A nanobody against an Hpt domain-containing protein from Burkholderiales

An aspartate projects from a helix of this Burkholderiales Hpt domain-containing protein, surrounded by other acidic side chains. The surface around it is the site for a designed nanobody of 114 residues. All structures and binding effects described here are inferred by computation, and none has been measured.

Target sequence: MSTTSQNGQGFTFLDVERALDQVGDVAALHEMLDMLQDSLERDVPKIAALLAEGNVKSANRLLHALKGFIPIFCIDALCDHVTRVETFSKTASAEDVTPLYAVLRNDLEKLQSDIDHYMG

Starting nanobody: QVQLVESGGGLVQAEGSLRLSCLVSGDTSNILAMGWYRQAPGKQREFVARINRDDLLRYADSVRGRFTISKDNSKKTLYLQMGSLQPEDTAVYYCRLSSSGTYWGQGTQVTVSS

Predicted starting complex, target first:
């Protein structure tokens, strides 16, 4: 079985080489990835719930935090995707953001799987 | 420092159940997450389940609906309830704990016969 990745490291969105260059230490990277996973586990479903409530302002705040944090760890394609949805959510209704977030959520869940595999 | 000791593994028939336990001892302040990984012969260690500090749960797709992770803070024990076991679940199961570092147990063997 072969694994295909955009960055050639065997991952879909995680960029271990970039992350190690930023952090400089494998043990520290593992700790930061555990903290990132905690944030994703909390915020990925919360953004969906906030959009379902019509609370696009709070959803945007969580998307904005994610936009600032993930470039340390992720390839540009995912970072750009987060940025597009975050920017749109500044002015769009929750109804319009919801389908775009559903697509982004799938990518974020793949990032979570990449983290799980790297941490094994 | 932290020590993890797994137990509850063994031989079970397909469609059977097992409950794994992981006893946590030492400095348990500031735990970020606990979880289970497994390693089948000839394969890389793979993720099974995770419970974070807010009790949010995540499962590998291959076990969702069949396995349940839980913890008992009073007993300092992490559990993995495994149901509907299949031969593919045969592996050494490892407990993992994240805090100021990453800690692993020595593992417990689970063997599922067809």
């Amino acid at each position: 079985m072969s694994t295909t990745s955009q960055n050639g490291q065997g991952f879909t969105f995680l960029d271990v080489e970039r992350a190690l260059d930023q952090v400089g230490d494998v043990a520290a990277l593992h700790e930061m990835l555990d903290m990132l996973q905690d944030s994703l586990e909390r915020d990925v479903p919360k953004i969906a719930a906030l959009l379902a409530e019509g609370n696009v302002k709070s959803a945007n705040r969580l998307l904005h935090a994610l936009k600032g944090f993930i470039p340390i760890f992720c390839i540009d394609a995912l970072c750009d995707h987060v940025t597009r949805v975050e920017t749109f959510s500044k002015t769009a209704s929750a109804e319009d953001v919801t389908p775009l977030y559903a697509v982004l959520r799938n990518d974020l869940e793949k990032l979570q799987s990449d983290i799980d595999h790297y941490m094994g | 420092q932290v020590q993890l000791v797994e137990s509850g593994g063994g031989l079970v028939q397909a469609e059977g159940s097992l409950r794994l336990s992981c006893l946590v001892s030492g400095d348990t302040s500031n735990i970020l997450a606990m979880g289970w990984y497994r390693q089948a012969p000839g394969k890389q260690r793979e993720f099974v389940a995770r419970i974070n500090r807010d009790d949010l749960l995540r499962y590998a797709d291959s076990v969702r609906g069949r396995f349940t992770i839980s913890k008992d803070n009073s007993k300092k024990t992490l559990y993995l309830q495994m149901g509907s076991l299949q031969p593919e679940d045969t592996a050494v199961y490892y407990c993992r704990l994240s805090s100021s570092g990453t800690y692993w147990g020595q593992g417990t063997q689970v063997t599922v016969s067809s």

Numbering runs sequentially along each chain and follows no antibody scheme. The aspartate is the target's Asp34, and the site also includes Glu31, Asp38, Glu41, the basic Arg42 and, near the chain's end, Asp116, Met119 and Gly120. Each candidate is made from the best design so far, called the template, and is compared with it.

1. S98G, compared with the starting template, is predicted to reduce affinity for the target sharply. Ser98, in the binder's CDR3 loop, hydrogen-bonds to the target's Asp34. Glycine has no hydroxyl to offer, and the candidate has no reliable modelled pose, which suggests that the starting design depends on this serine.

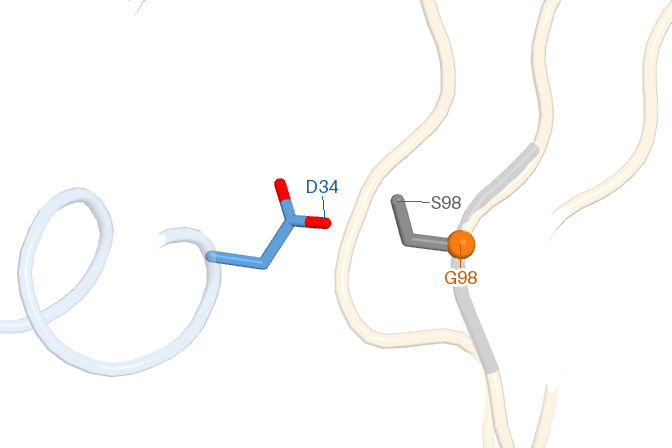
S98G laid onto the template's pose near target Asp34, with the old side chain in gray, the new one in orange and target residues in blue. The close-ups each come from a single predicted structure, whose polar contacts are dashed; the discussion ignores those that don't recur across predictions.

2. If R50H+R58Y were made, binding to the target would probably be severely compromised. Both arginines belong to the binder's CDR2. Arg50 forms salt bridges with target Asp34, Asp38 and Glu41, while Arg58 bridges Glu41 and Asp116. With histidine and tyrosine in their places, no convincing complex emerges. Loss of positive charge against an acidic surface is the likely cause, although the share of each replacement is unknown.

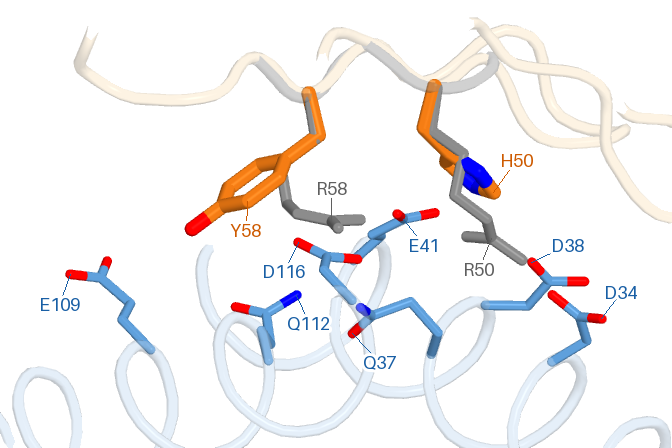
R50H+R58Y laid onto the template's pose, with target residues including Asp34, Asp38, Glu41 and Asp116.

3. The computed outcome of L56I+S100R is a large gain in binding. In CDR2, Leu56 rests against the target's Arg42, whereas Ile56 lies against both Glu41 and Arg42, and the binder's Arg50 now also packs against Glu41. In CDR3, residue 100 only grazes target Glu31, whether it is serine or arginine. Closer packing and added positive charge could both help, but this candidate cannot separate them. It becomes the template.

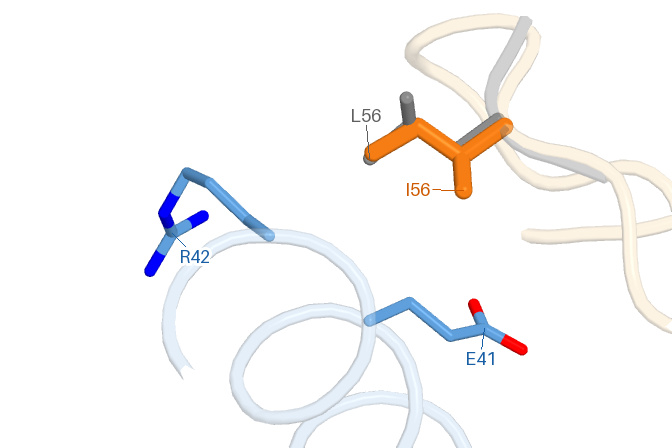
L56I beside the target's Glu41 and Arg42.

4. The L32P+R58F variant is set against the template, and its predicted binding is far inferior. Leu32 of CDR1 makes only glancing contact with the target, while Arg58 pairs with target Glu41 and Asp116. The candidate cannot be placed with confidence. Phenylalanine is unable to form salt bridges, and proline may distort CDR1, so either replacement could be responsible.

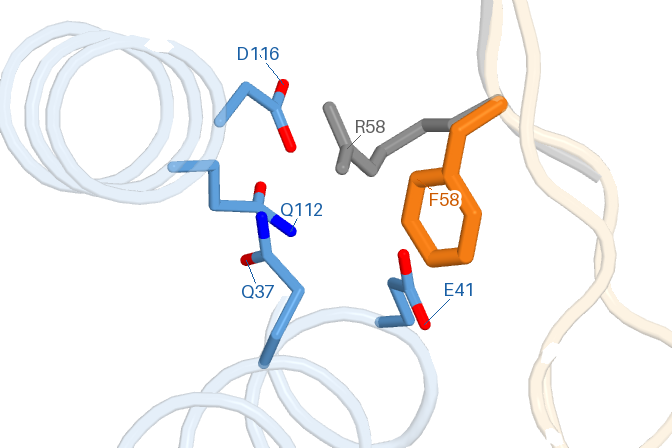
R58F laid onto the template's pose near the target's Gln37, Glu41, Gln112 and Asp116.

5. If you make I56L in this binder, modelled binding goes down. The replacement restores the original leucine while keeping Arg100, and so isolates a benefit from isoleucine. Here both isomers lie against target Glu41 and Arg42, so the contacts do not explain the preference, though branching nearer the backbone may give a better fit. The template keeps Ile56.

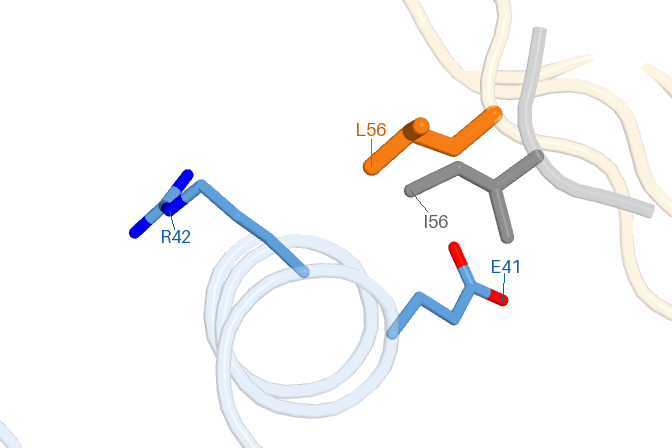
I56L beside the target's Glu41 and Arg42.

6. With the template as the baseline, L32V keeps predicted affinity about level. The binder's Leu32 brushes target Glu31, Asp34, Met35 and Asp38. The shorter valine settles against Asp34, while framework Trp104 loses its contact with target Gly120. This CDR1 position appears to accept either aliphatic side chain, and leucine stays.

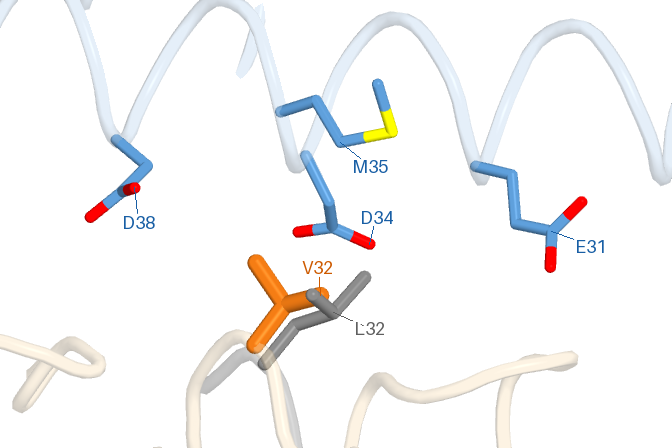
L32V with the target's Glu31, Asp34, Met35 and Asp38.

7. R50Q, compared with the template, is predicted to reduce affinity greatly. Besides its salt bridges to target Asp34, Asp38 and Glu41, the binder's Arg50 hydrogen-bonds to the Asp34 backbone and lies along Gln37 and Glu41. Glutamine can donate hydrogen bonds, but it is shorter and neutral, and the candidate finds no dependable pose. The clustered carboxylates probably need a positive charge among them.

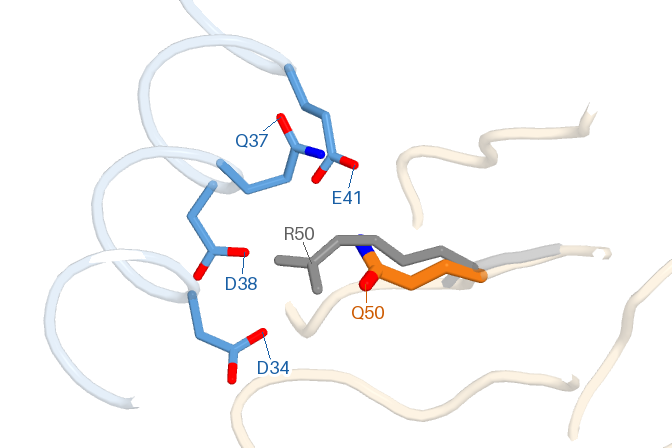
R50Q laid onto the template's pose among the target's Asp34, Gln37, Asp38 and Glu41.

8. If D54E were made, binding to the target would probably be improved. Asp54 of CDR2 scarcely reaches the target's Arg42, whereas Glu54 forms a salt bridge with it. Since the charge is unchanged, the gain plausibly comes from the extra methylene group, which brings the carboxylate within pairing distance. Glu54 joins Ile56 and Arg100 in the template.

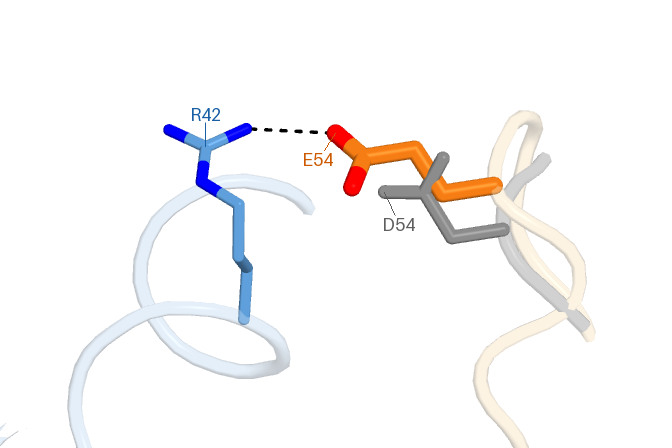
D54E beside the target's Arg42.

9. The expected outcome of S98T is a large loss of binding. The binder's Ser98 touches and hydrogen-bonds to target Asp34. Threonine keeps both interactions and adds contact with Glu31, so the contacts alone do not account for the loss. One possibility is that a branched side chain is awkward so close to the helix. The template is unchanged.

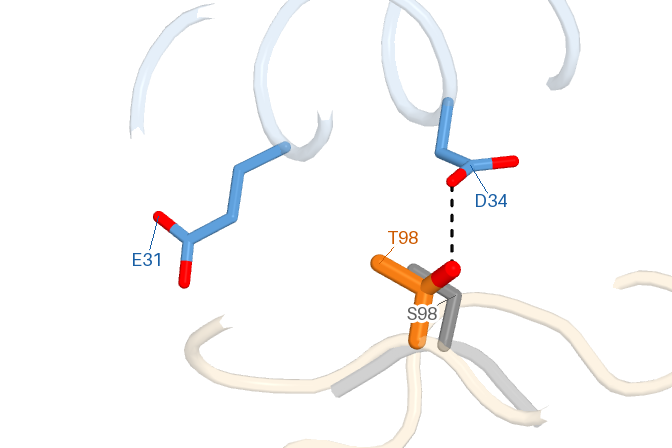
S98T with the target's Glu31 and Asp34.

10. Set against the template, the R58Q+R96T variant is computed to bind far more weakly. Arg58 of CDR2 pairs with target Glu41 and Asp116, while Arg96 of CDR3 pairs with Asp34 and leans on Met119. Both replacements are shorter and uncharged, and no credible pose remains. The result fits a need for positive charge without showing which arginine matters more.

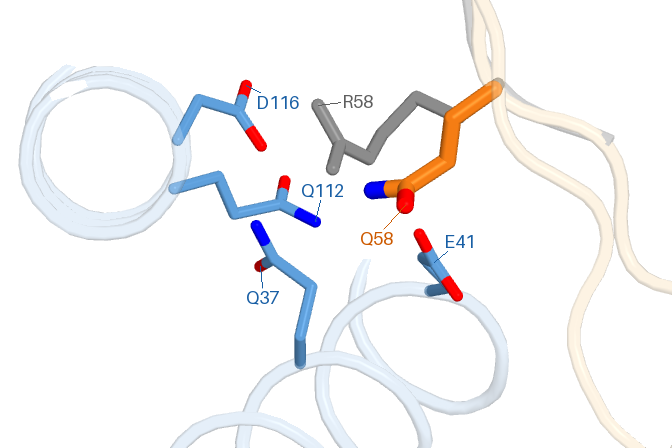
R58Q laid onto the template's pose near the target's Gln37, Glu41, Gln112 and Asp116.

11. If you make R50S+S98E, predicted binding falls steeply. In the template, the binder's Arg50 and Ser98 both engage target Asp34, whereas the candidate has no well-defined position on the target. Serine cannot reproduce the arginine's salt bridges, and glutamate would bring a negative charge close to Asp34. Lost attraction and new repulsion may both contribute.

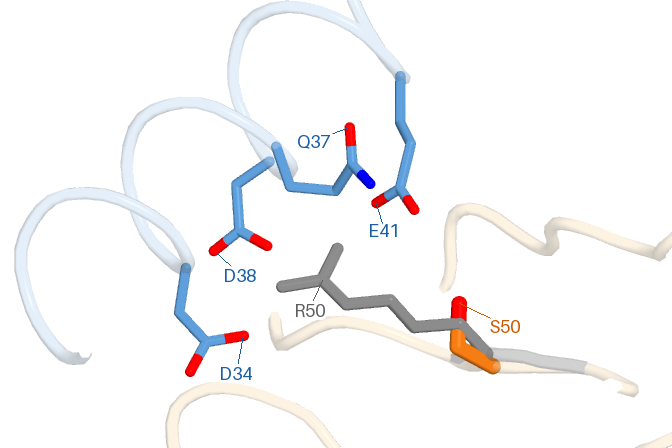
R50S laid onto the template's pose among the target's Asp34, Gln37, Asp38 and Glu41.

12. With the template as the baseline, R53Y lowers modelled affinity markedly. Arg53 of CDR2 only skims the target's Asp38, yet with tyrosine there the complex becomes uncertain. So light a contact does not explain so large an effect. The arginine may attract the acidic surface from a distance, or help shape its own loop.

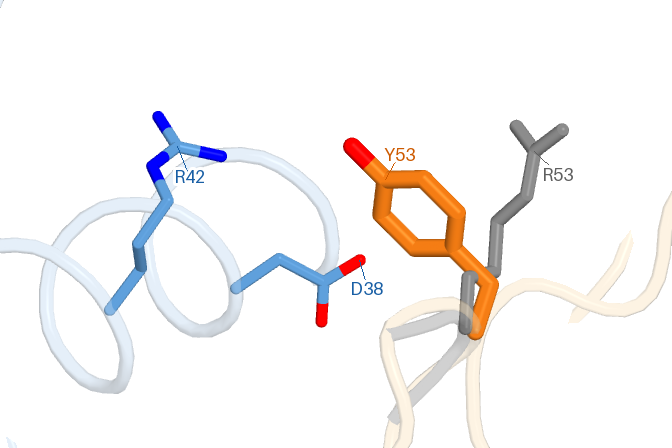
R53Y laid onto the template's pose near the target's Asp38 and Arg42.

13. R53I, compared with the template, is predicted to reduce affinity by a wide margin. Isoleucine replaces the same lightly engaged arginine near target Asp38, and again no trustworthy pose results. An aromatic and an aliphatic side chain fare alike, which points to the loss of something arginine supplies, perhaps its charge. Arg53 stays.

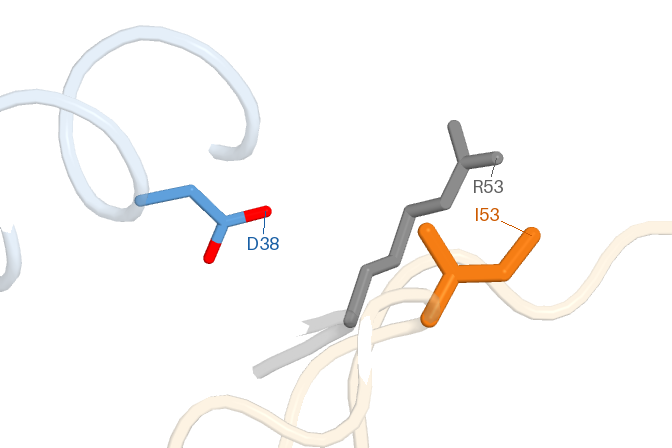
R53I beside the target's Asp38.

14. If L32R+R96K were made, binding would probably be much the same. The binder's Leu32 contacts target Glu31, and Arg32 keeps that contact while adding packing and a salt bridge with Asp34. In CDR3, Lys96 gives up the bridge that Arg96 makes to Asp34 and hydrogen-bonds to the backbone of target Met119 instead. Asp34 thus exchanges one cationic partner for another, and the effects may cancel. Neither replacement is carried forward.

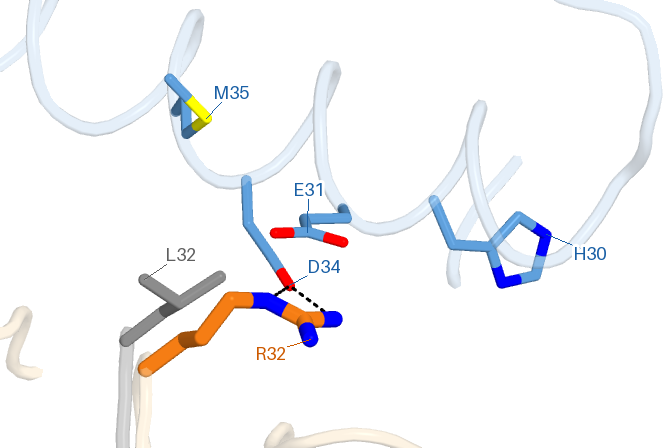
L32R with the target's His30, Glu31, Asp34 and Met35.

15. The predicted outcome of S98G on the present template is a gain in binding. Gly98 loses the serine's hydrogen bond to target Asp34 and hardly meets that residue. However, the binder's Leu32 now packs against Asp34, and its Thr102 hydrogen-bonds to target His30. The same replacement is strongly unfavorable in candidate 1, which lacks Glu54, Ile56 and Arg100. These may secure the complex enough for a smaller, more flexible residue to let the loops settle differently. The candidate becomes the template.

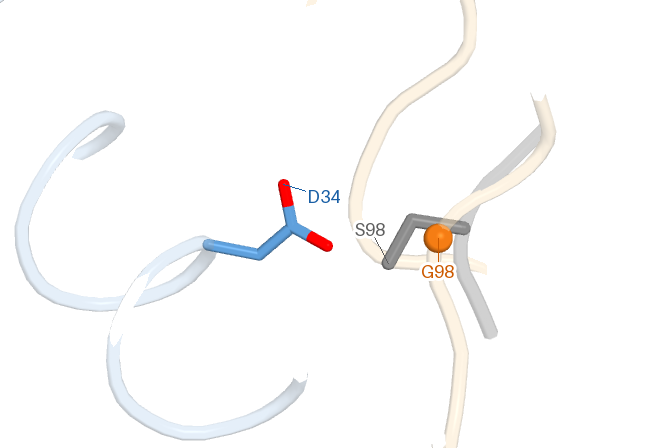
S98G beside the target's Asp34.

16. The R50Q variant is set against this new template, and its computed binding is far inferior. The binder's Arg50 still pairs with target Asp34, Asp38 and Glu41, and glutamine again leaves the complex without a reliable pose. The gains made elsewhere apparently cannot make up for this arginine, which is retained.

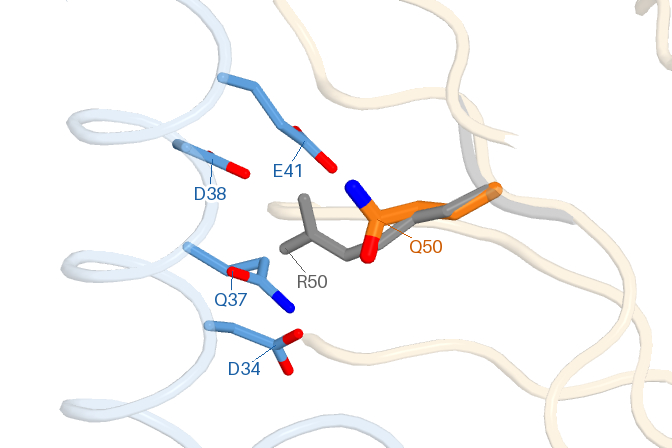
R50Q laid onto the template's pose with the target's Asp34, Gln37, Asp38 and Glu41.

The best design overall is candidate 15, which carries D54E+L56I+S98G+S100R. It is predicted to bind far better than the starting nanobody, and its interface is modelled with confidence.

Final sequence: QVQLVESGGGLVQAEGSLRLSCLVSGDTSNILAMGWYRQAPGKQREFVARINREDILRYADSVRGRFTISKDNSKKTLYLQMGSLQPEDTAVYYCRLGSRGTYWGQGTQVTVSS

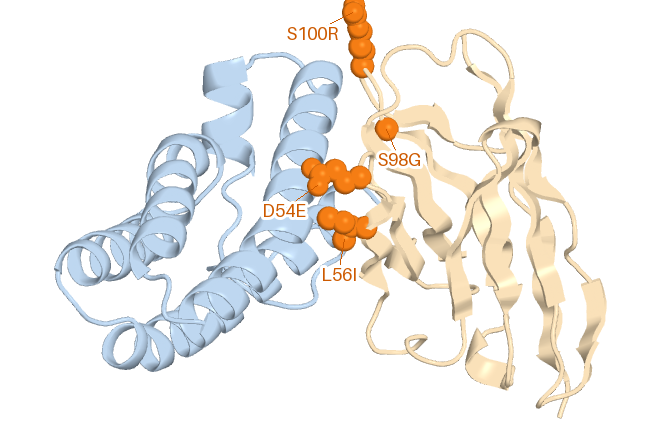
The whole final complex, with the target in pale blue, the binder in pale orange and the side chains that differ from the start as orange spheres.

Against this target, the predictions favor a binder that meets the acidic helices with long, positively charged side chains. The clearest case is the binder's Arg50, set among target Asp34, Asp38 and Glu41. Arg58 spans target Glu41 and Asp116, and Arg96 pairs with Asp34, although both are tested only in double replacements, and an arginine at position 32 may be able to take over the latter pairing. Arg53 is favored despite its slight contact, while the separate value of Arg100 remains uncertain.

Near the target's Arg42, the preferred binder residues are a glutamate at 54, long enough for a salt bridge, and an isoleucine at 56. Position 32 accepts leucine or valine. Position 98 does best when small, with serine favored in the starting design and glycine once the other replacements are present. The binder's Thr102 meets target His30, and framework Tyr37, Phe47 and Trp104 cover the target's Asp116, Met119 and Gly120, though none of these is varied. The predictions weigh against neutral replacements for the CDR2 arginines, against threonine and probably an acid at 98, and against assuming that a replacement acts the same way in every template.